Scientist: The target is a TrmB transcriptional regulator from Archaeoglobales, possibly a single domain of it: MEREIEELFEGEPSFQHILRCVLKLTPSEIEVYLSLHRHPNLGVDELAEIMGKDRSGVYRSLQSLMEKGLVKREYRILKHGGYKYLYIPIPIEELKEKLRSELENWFKKLNEIVEKFSIEESGKVS

The starting design is an antibody Fv: VH: EVQLVQSGAEVKKPGASVKVSCKASGYTVTDYIMYWVRQAPGQGLEWIGEIFALFGVTNFNEKFKSRATLTVDTSTSTAYLELSSLRSEDTAVYYCARSFPDGYWGQGTLVTVSS VL: DIQMTQSPSSLSASVGDRVTITCKASQNIVESLAWFQQKPGKAPKGLIRSADILQSGVPSRFSGSGSGTDFTLTISSLQPEDFATYYCQQKQHNPTTFGQGTKVEIK

A model of the two together, with the target as the first chain:
Amino acid sequence: MEREIEELFEGEPSFQHILRCVLKLTPSEIEVYLSLHRHPNLGVDELAEIMGKDRSGVYRSLQSLMEKGLVKREYRILKHGGYKYLYIPIPIEELKEKLRSELENWFKKLNEIVEKFSIEESGKVS
Amino acid sequence: EVQLVQSGAEVKKPGASVKVSCKASGYTVTDYIMYWVRQAPGQGLEWIGEIFALFGVTNFNEKFKSRATLTVDTSTSTAYLELSSLRSEDTAVYYCARSFPDGYWGQGTLVTVSS
Amino acid sequence: DIQMTQSPSSLSASVGDRVTITCKASQNIVESLAWFQQKPGKAPKGLIRSADILQSGVPSRFSGSGSGTDFTLTISSLQPEDFATYYCQQKQHNPTTFGQGTKVEIK
Repeated sequence: MEREIEELFEGEPSFQHILRCVLKLTPSEIEVYLSLHRHPNLGVDELAEIMGKDRSGVYRSLQSLMEKGLVKREYRILKHGGYKYLYIPIPIEELKEKLRSELENWFKKLNEIVEKFSIEESGKVS
Repeated sequence: EVQLVQSGAEVKKPGASVKVSCKASGYTVTDYIMYWVRQAPGQGLEWIGEIFALFGVTNFNEKFKSRATLTVDTSTSTAYLELSSLRSEDTAVYYCARSFPDGYWGQGTLVTVSS
Repeated sequence: DIQMTQSPSSLSASVGDRVTITCKASQNIVESLAWFQQKPGKAPKGLIRSADILQSGVPSRFSGSGSGTDFTLTISSLQPEDFATYYCQQKQHNPTTFGQGTKVEIK
């Protein structure tokens, strides 16, 4: 955490560094998100093949991304019957809004801590 | 309105380089994959490569990887394809296009390579 | 590289005809196939993505089907503005590759 934050402010921070620090995304989750921008509407097997990665690792990353609201899942009815899950990334515009919201929450919490120490003698709430 | 406007036609000699520009408007150019294809006269389409500038990622058709460079200038919202060591078979119309969710294409840039 | 083979290379049709164009991949590409329309002197225009998903603003007379290696673009009732060259593109494997095109001409 501290090392990642320091790296963010050393030189020119990458967007991937921001995603790791602010949204707690792993490198694998970022890679899956990127791959879905190249190949939207793929299932886990097809996505794992394109990425050259094992299915279970990709599936865990997809589940985490969905829990964080960065990937949506749809199903498709197959010709012979049955269903297949397809994955679609949220647009970058929406990702940036989630980042802004999380940063605002961080600053709000930090300011509350600072105000607690700064205003206690004046009788104001911390 | 999303628009991709490319630079004008160019005539080059073999061995030279060309740099084709693609100015994007109506969206943030770094936030979508920009890809490049070309079409030789009377021929089909050929993918050159792509850039996802926000993440600093490029991918190339191996055929072009040693000669092609893709960049984005965020201050001017302009993507660039530079192709070096030109040969007569590089004569083609070069297109920029924005990838999914919506496919928008530039109008094309004719590059003619002749001695 | 994945070869994409379209059939026919050209066809002549009248307004109102049902037109069917096929695209065959040299390897399994699942549903990672797009269809494009190109008129002379113009950039290609996307019609269908993921084999059967119609792009926004594309008329409902266009439809796509297929999975694996065999894919079909269908125009249910050909209109005057549909005379063009049509391309398929596979997006499963790098490099992404296009079919050689199918020219649809007025009879």

How does it sit?

Colleague: All the structures and outcomes here come from computational prediction and assessment of the interface, not from measurement. Numbering is sequential along each chain; H: and L: mark the antibody's heavy and light chains, and unprefixed residues are the target's.

CDR-H2 lays H:Phe52, H:Leu54 and H:Phe55 over a largely hydrophobic helical patch that includes Phe15, Leu34 and Ile92, while H:Tyr32 hydrogen-bonds to Glu93. The light chain meets the loop around Asn41 and the helix bearing Glu46 and Ile50. Salt bridges join H:Asp31 to Lys96, H:Glu50 to Arg38, L:Glu31 to Lys84 and L:Asp52 to Arg76.

Scientist: With that as the parent, what does H:F52D do?

Colleague: The mutant is expected to be a far weaker binder. The CDR-H2 phenylalanine rests against Leu34, His37 and Ile92, whereas with aspartate the complex cannot be modelled reliably. Burying a short, charged side chain among those residues is probably costly.

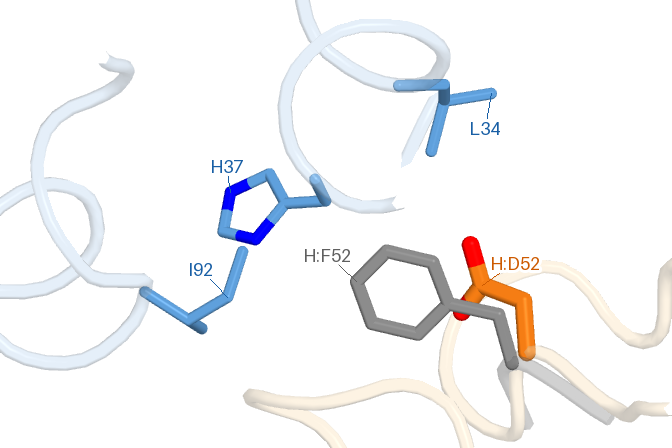
H:F52D laid onto the parent's pose near Leu34, His37 and Ile92, with the old side chain gray, the new one orange and target residues blue. Each close-up shows one of several predicted models, with close polar atoms joined by dashes; a bond that most other predictions lack is treated as absent in the text.

Scientist: And H:D31S, in CDR-H1?

Colleague: It is a poorer predicted binder. Serine keeps the contact with Ile92 but replaces the salt bridge to Lys96 with a neutral hydrogen bond, suggesting that the charge itself helps.

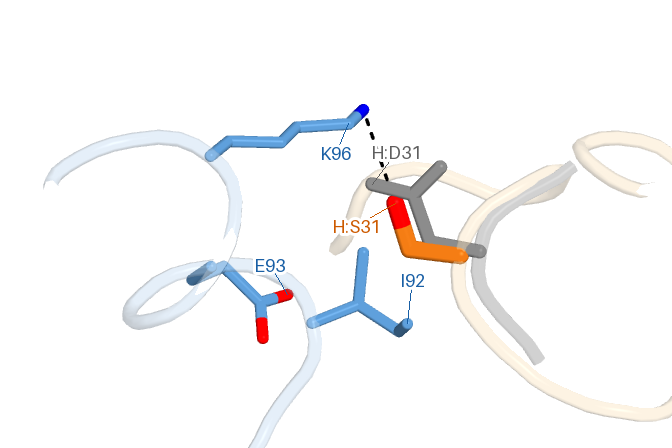
H:D31S with Ile92, Glu93 and Lys96.

Scientist: What about H:F55Y?

Colleague: That gives a far poorer predicted binder. The parent's CDR-H2 ring nestles among Phe15, Gln16, Leu19, Tyr33, Leu34 and Ile92. The mutant's placement is uncertain, but such an enclosed site may offer an added hydroxyl neither room nor a partner.

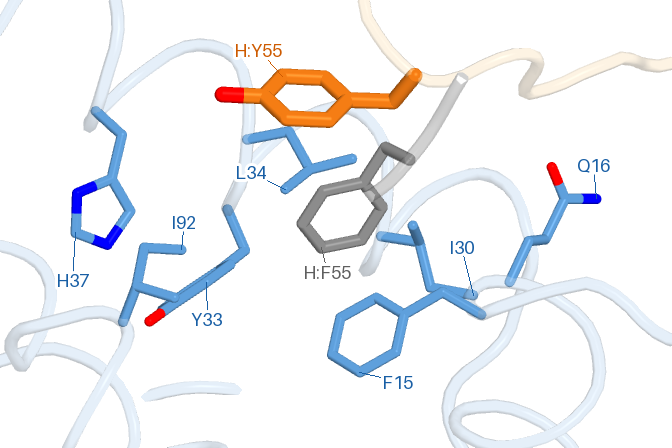
H:F55Y among Phe15, Gln16, Tyr33, Leu34 and Ile92.

Scientist: How does the same substitution fare in CDR-H3, as H:F100Y?

Colleague: Predicted binding is about unchanged. Either ring lies against Pro40, so the hydroxyl seems to be accommodated without adding anything.

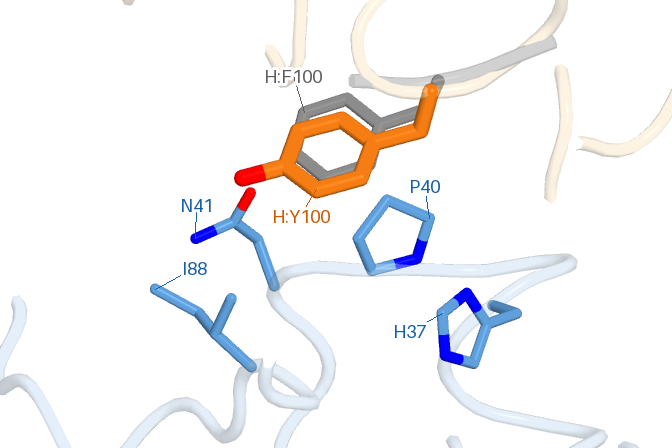
H:F100Y beside His37, Pro40, Asn41 and Ile88.

Scientist: And H:F100M?

Colleague: This mutant is expected to bind about as well as the parent. Flexible methionine keeps Pro40 and also reaches His37, so an aromatic ring appears unnecessary here.

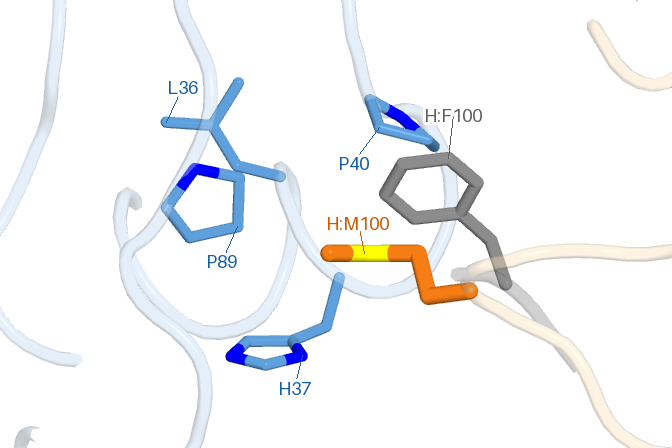
H:F100M with Leu36, His37, Pro40 and Pro89.

Scientist: What happens with L:D52N, in CDR-L2?

Colleague: A far weaker binder is expected. Aspartate pairs with Arg76 on a target strand, and with asparagine no dependable binding arrangement emerges. The two side chains are similar in size, which points to the lost charge.

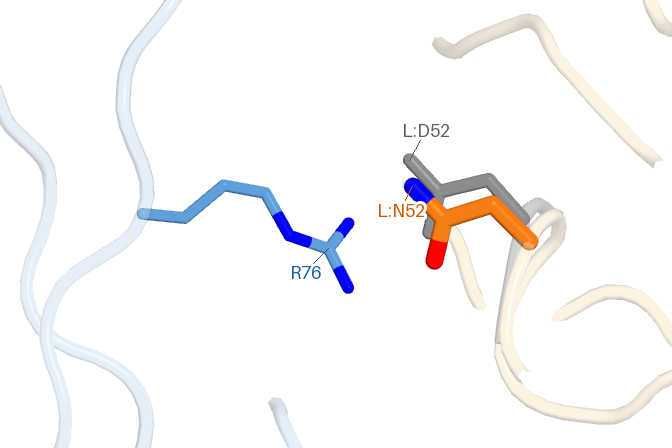
L:D52N laid onto the parent's pose near Arg76.

Scientist: What does L:S32K do in CDR-L1?

Colleague: It is a much poorer predicted binder. Serine only grazes Leu42, and the lysine mutant has no trustworthy modelled position. The parent's contacts say little about why, though a long, charged side chain may not fit beside that loop.

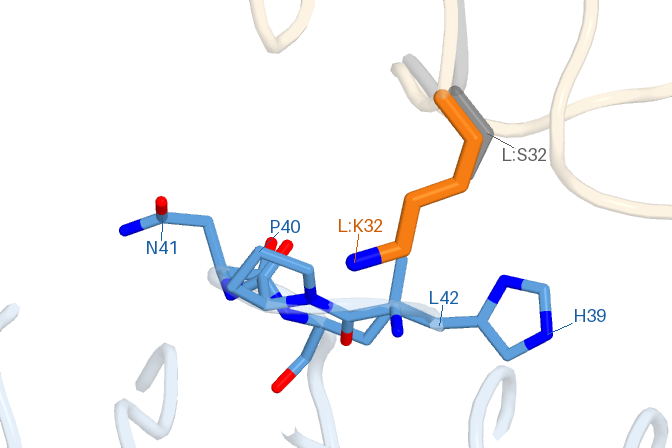
L:S32K laid onto the parent's pose near His39, Pro40, Asn41 and Leu42.

Scientist: How about H:F55L?

Colleague: The mutant is expected to be a much weaker binder, and its placement is unreliable. Leucine is hydrophobic, but it lacks the broad, flat ring that spans Phe15, Leu19 and Leu34. Together with the tyrosine result, this suggests the site is particular about shape as well as polarity.

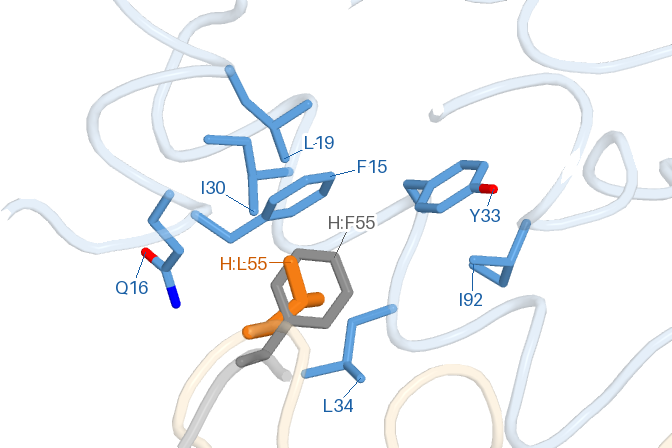
H:F55L among Phe15, Gln16, Leu19, Leu34 and Ile92.

Scientist: And L:I53F, in CDR-L2?

Colleague: It is a better predicted binder and becomes the parent. Both side chains lie against Asn41, and the ring may cover it more fully. Elsewhere, H:Phe100 gains contact with Pro89 while L:Lys91 loses a backbone hydrogen bond to His39, so the contacts alone don't settle the cause.

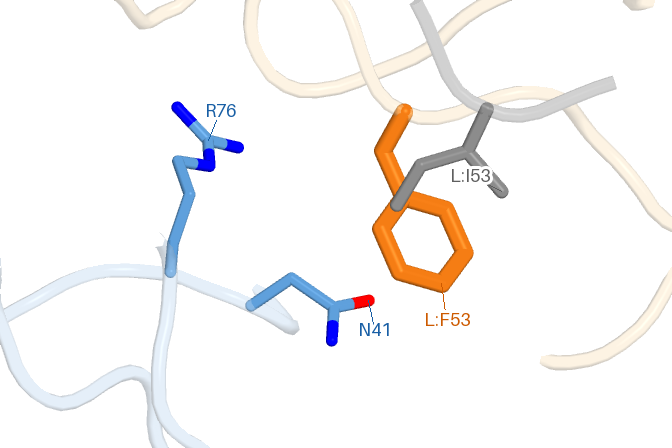
L:I53F with Asn41 and Arg76.

Scientist: On that parent, what does L:Q92F do?

Colleague: We expect a stronger binder, and the substitution is carried forward. In CDR-L3, glutamine contacts Ile50, while phenylalanine extends along the helix to Glu46 and Glu49, plausibly covering the nonpolar stems of those glutamates. L:Glu31 also comes against Arg76, L:Ser50 gains a backbone hydrogen bond with that arginine, and the bond from L:Lys91 to His39 returns.

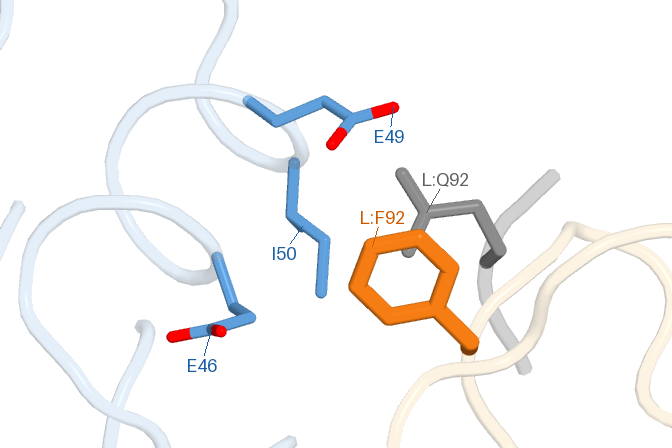
L:Q92F against Glu46, Glu49 and Ile50.

Scientist: What about H:E50T+L:D52E+L:F92Y?

Colleague: Together they make a far poorer predicted binder, with no reliable model of the complex. Threonine removes the CDR-H2 charge paired with Arg38, glutamate lengthens the side chain paired with Arg76, and tyrosine adds a hydroxyl to the ring beside Glu46, Glu49 and Ile50. Any could contribute, and their effects can't be separated.

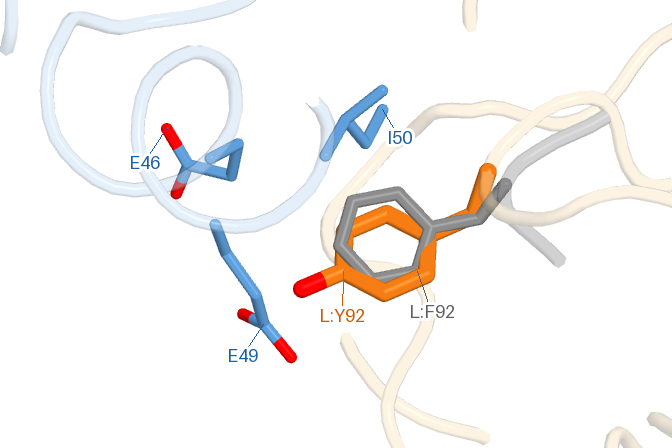
L:F92Y laid onto the parent's pose near Glu46, Glu49 and Ile50.

Scientist: And H:F100N?

Colleague: It is neither a better nor a poorer predicted binder, so phenylalanine stays. Asparagine trades the ring's contacts with Pro40, Ile88 and Pro89 for a hydrogen bond to the His37 backbone. H:Ile33 loses His37, and L:Arg49 and L:Ser50 lose their bonds to Asn41 and Arg76. With tyrosine and methionine also making little difference, position 100 looks tolerant.

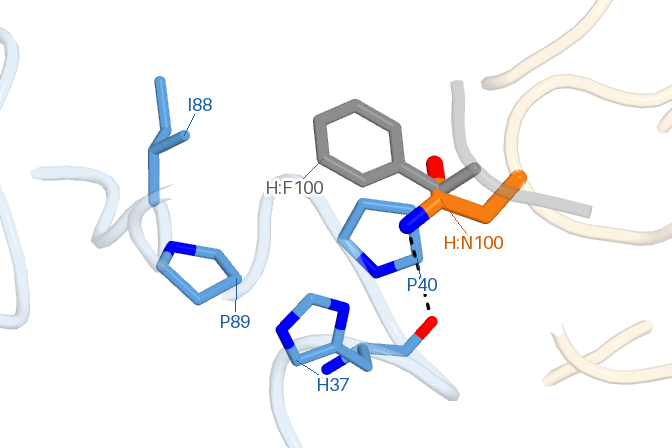
H:F100N with His37, Pro40, Ile88 and Pro89.

Scientist: What does H:V57I do?

Colleague: Expected binding stays much the same, and the parent is unchanged. Both side chains merely brush Leu34 from CDR-H2, so the extra carbon apparently finds little to contact.

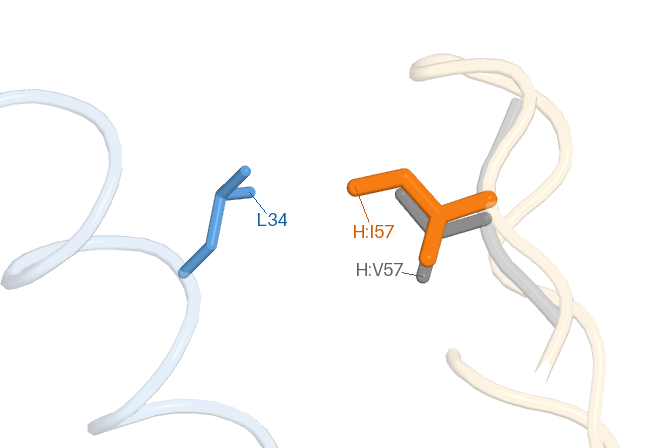
H:V57I beside Leu34.

Scientist: And H:F52W+H:V57I+H:T58K, all in CDR-H2?

Colleague: This mutant is expected to be a stronger binder and becomes the parent. Tryptophan keeps Leu34 and His37 but gives up Ile92, isoleucine now skims Arg38 as well as Leu34, and neither threonine nor lysine at 58 steadily engages the target.

Around them, H:Tyr32 gains contact with His37 and a hydrogen bond to the Ile92 backbone, while H:Asp31 moves close to the like-charged Glu93. H:Ile33 loses His37, and L:Glu31 and L:Ser50 lose Arg76. The larger ring may reseat the neighboring loops, but only H:V57I appears alone, with little effect, so no single substitution can take the credit.

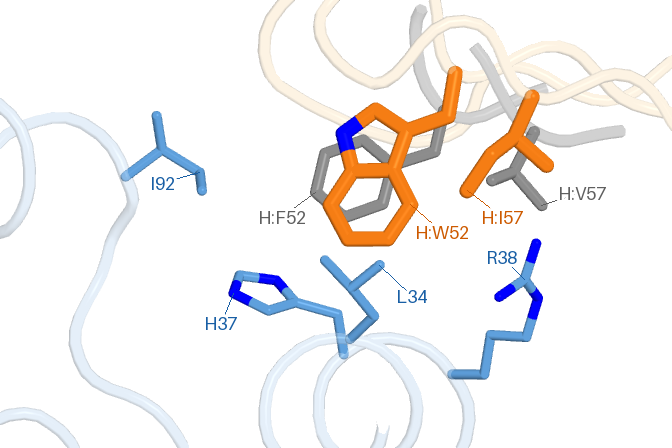
H:F52W and H:V57I with Leu34, His37, Arg38 and Ile92.

Scientist: How does L:E31K fare, in CDR-L1?

Colleague: The result is a poorer predicted binder. Glutamate sits against the like-charged Glu46 but forms a salt bridge with Lys84. Lysine gives up that bridge and hardly reaches Glu46, so the reversal seems to cost a pairing without supplying another. L:Ser32 gains a hydrogen bond to His39, but H:Tyr32 loses His37, H:Leu54 loses Ile92 and H:Phe55 loses Leu19.

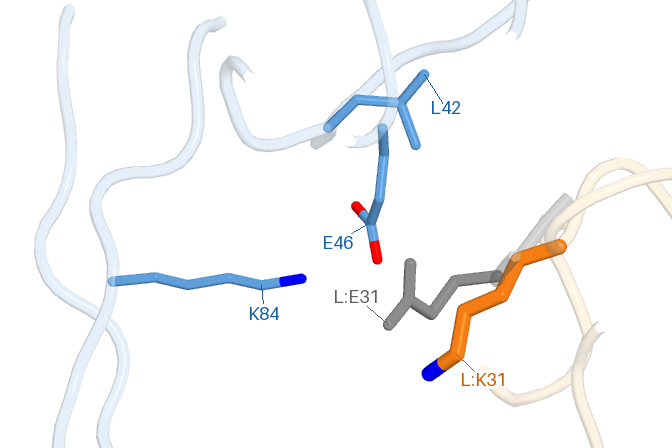
L:E31K with Leu42, Glu46 and Lys84.

Scientist: Which design is best overall?

Colleague: The one carrying L:I53F+L:Q92F+H:F52W+H:V57I+H:T58K. It is a far better predicted binder than the start, with a confidently modelled interface: VH: EVQLVQSGAEVKKPGASVKVSCKASGYTVTDYIMYWVRQAPGQGLEWIGEIWALFGIKNFNEKFKSRATLTVDTSTSTAYLELSSLRSEDTAVYYCARSFPDGYWGQGTLVTVSS VL: DIQMTQSPSSLSASVGDRVTITCKASQNIVESLAWFQQKPGKAPKGLIRSADFLQSGVPSRFSGSGSGTDFTLTISSLQPEDFATYYCQQKFHNPTTFGQGTKVEIK

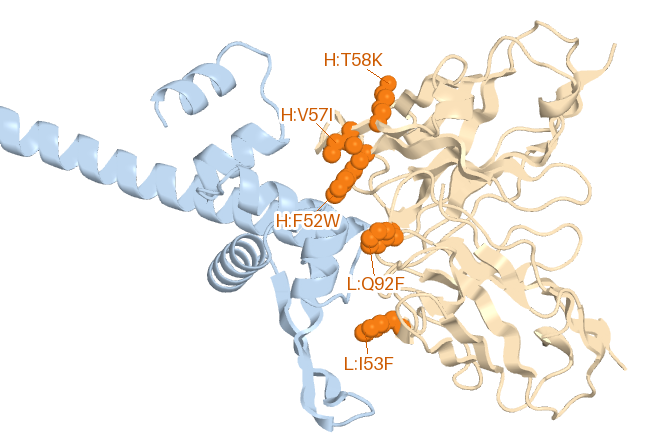
The whole final complex, with the target pale blue, the binder pale orange and side chains that differ from the start as orange spheres.

Scientist: So what does this target want from a binder?

Colleague: The predictions favor aromatic contacts supported by well-placed acids. Phe15, Leu19 and Leu34 suit phenylalanine at H:55, and Leu34 and His37 suit a large ring at H:52. Phenylalanine is also favored at L:53 against Asn41 and at L:92 against Glu49 and Ile50. Acidic side chains are preferred at H:31, L:31 and L:52, facing Lys96, Lys84 and Arg76. H:Glu50 also pairs with Arg38, though its contribution is never isolated. H:100 accepts varied side chains, and valine and isoleucine serve about equally at H:57.

The predictions disfavor neutralizing or reversing those acids, placing aspartate at H:52 or lysine at L:32, and replacing H:Phe55 with even such close relatives as tyrosine or leucine.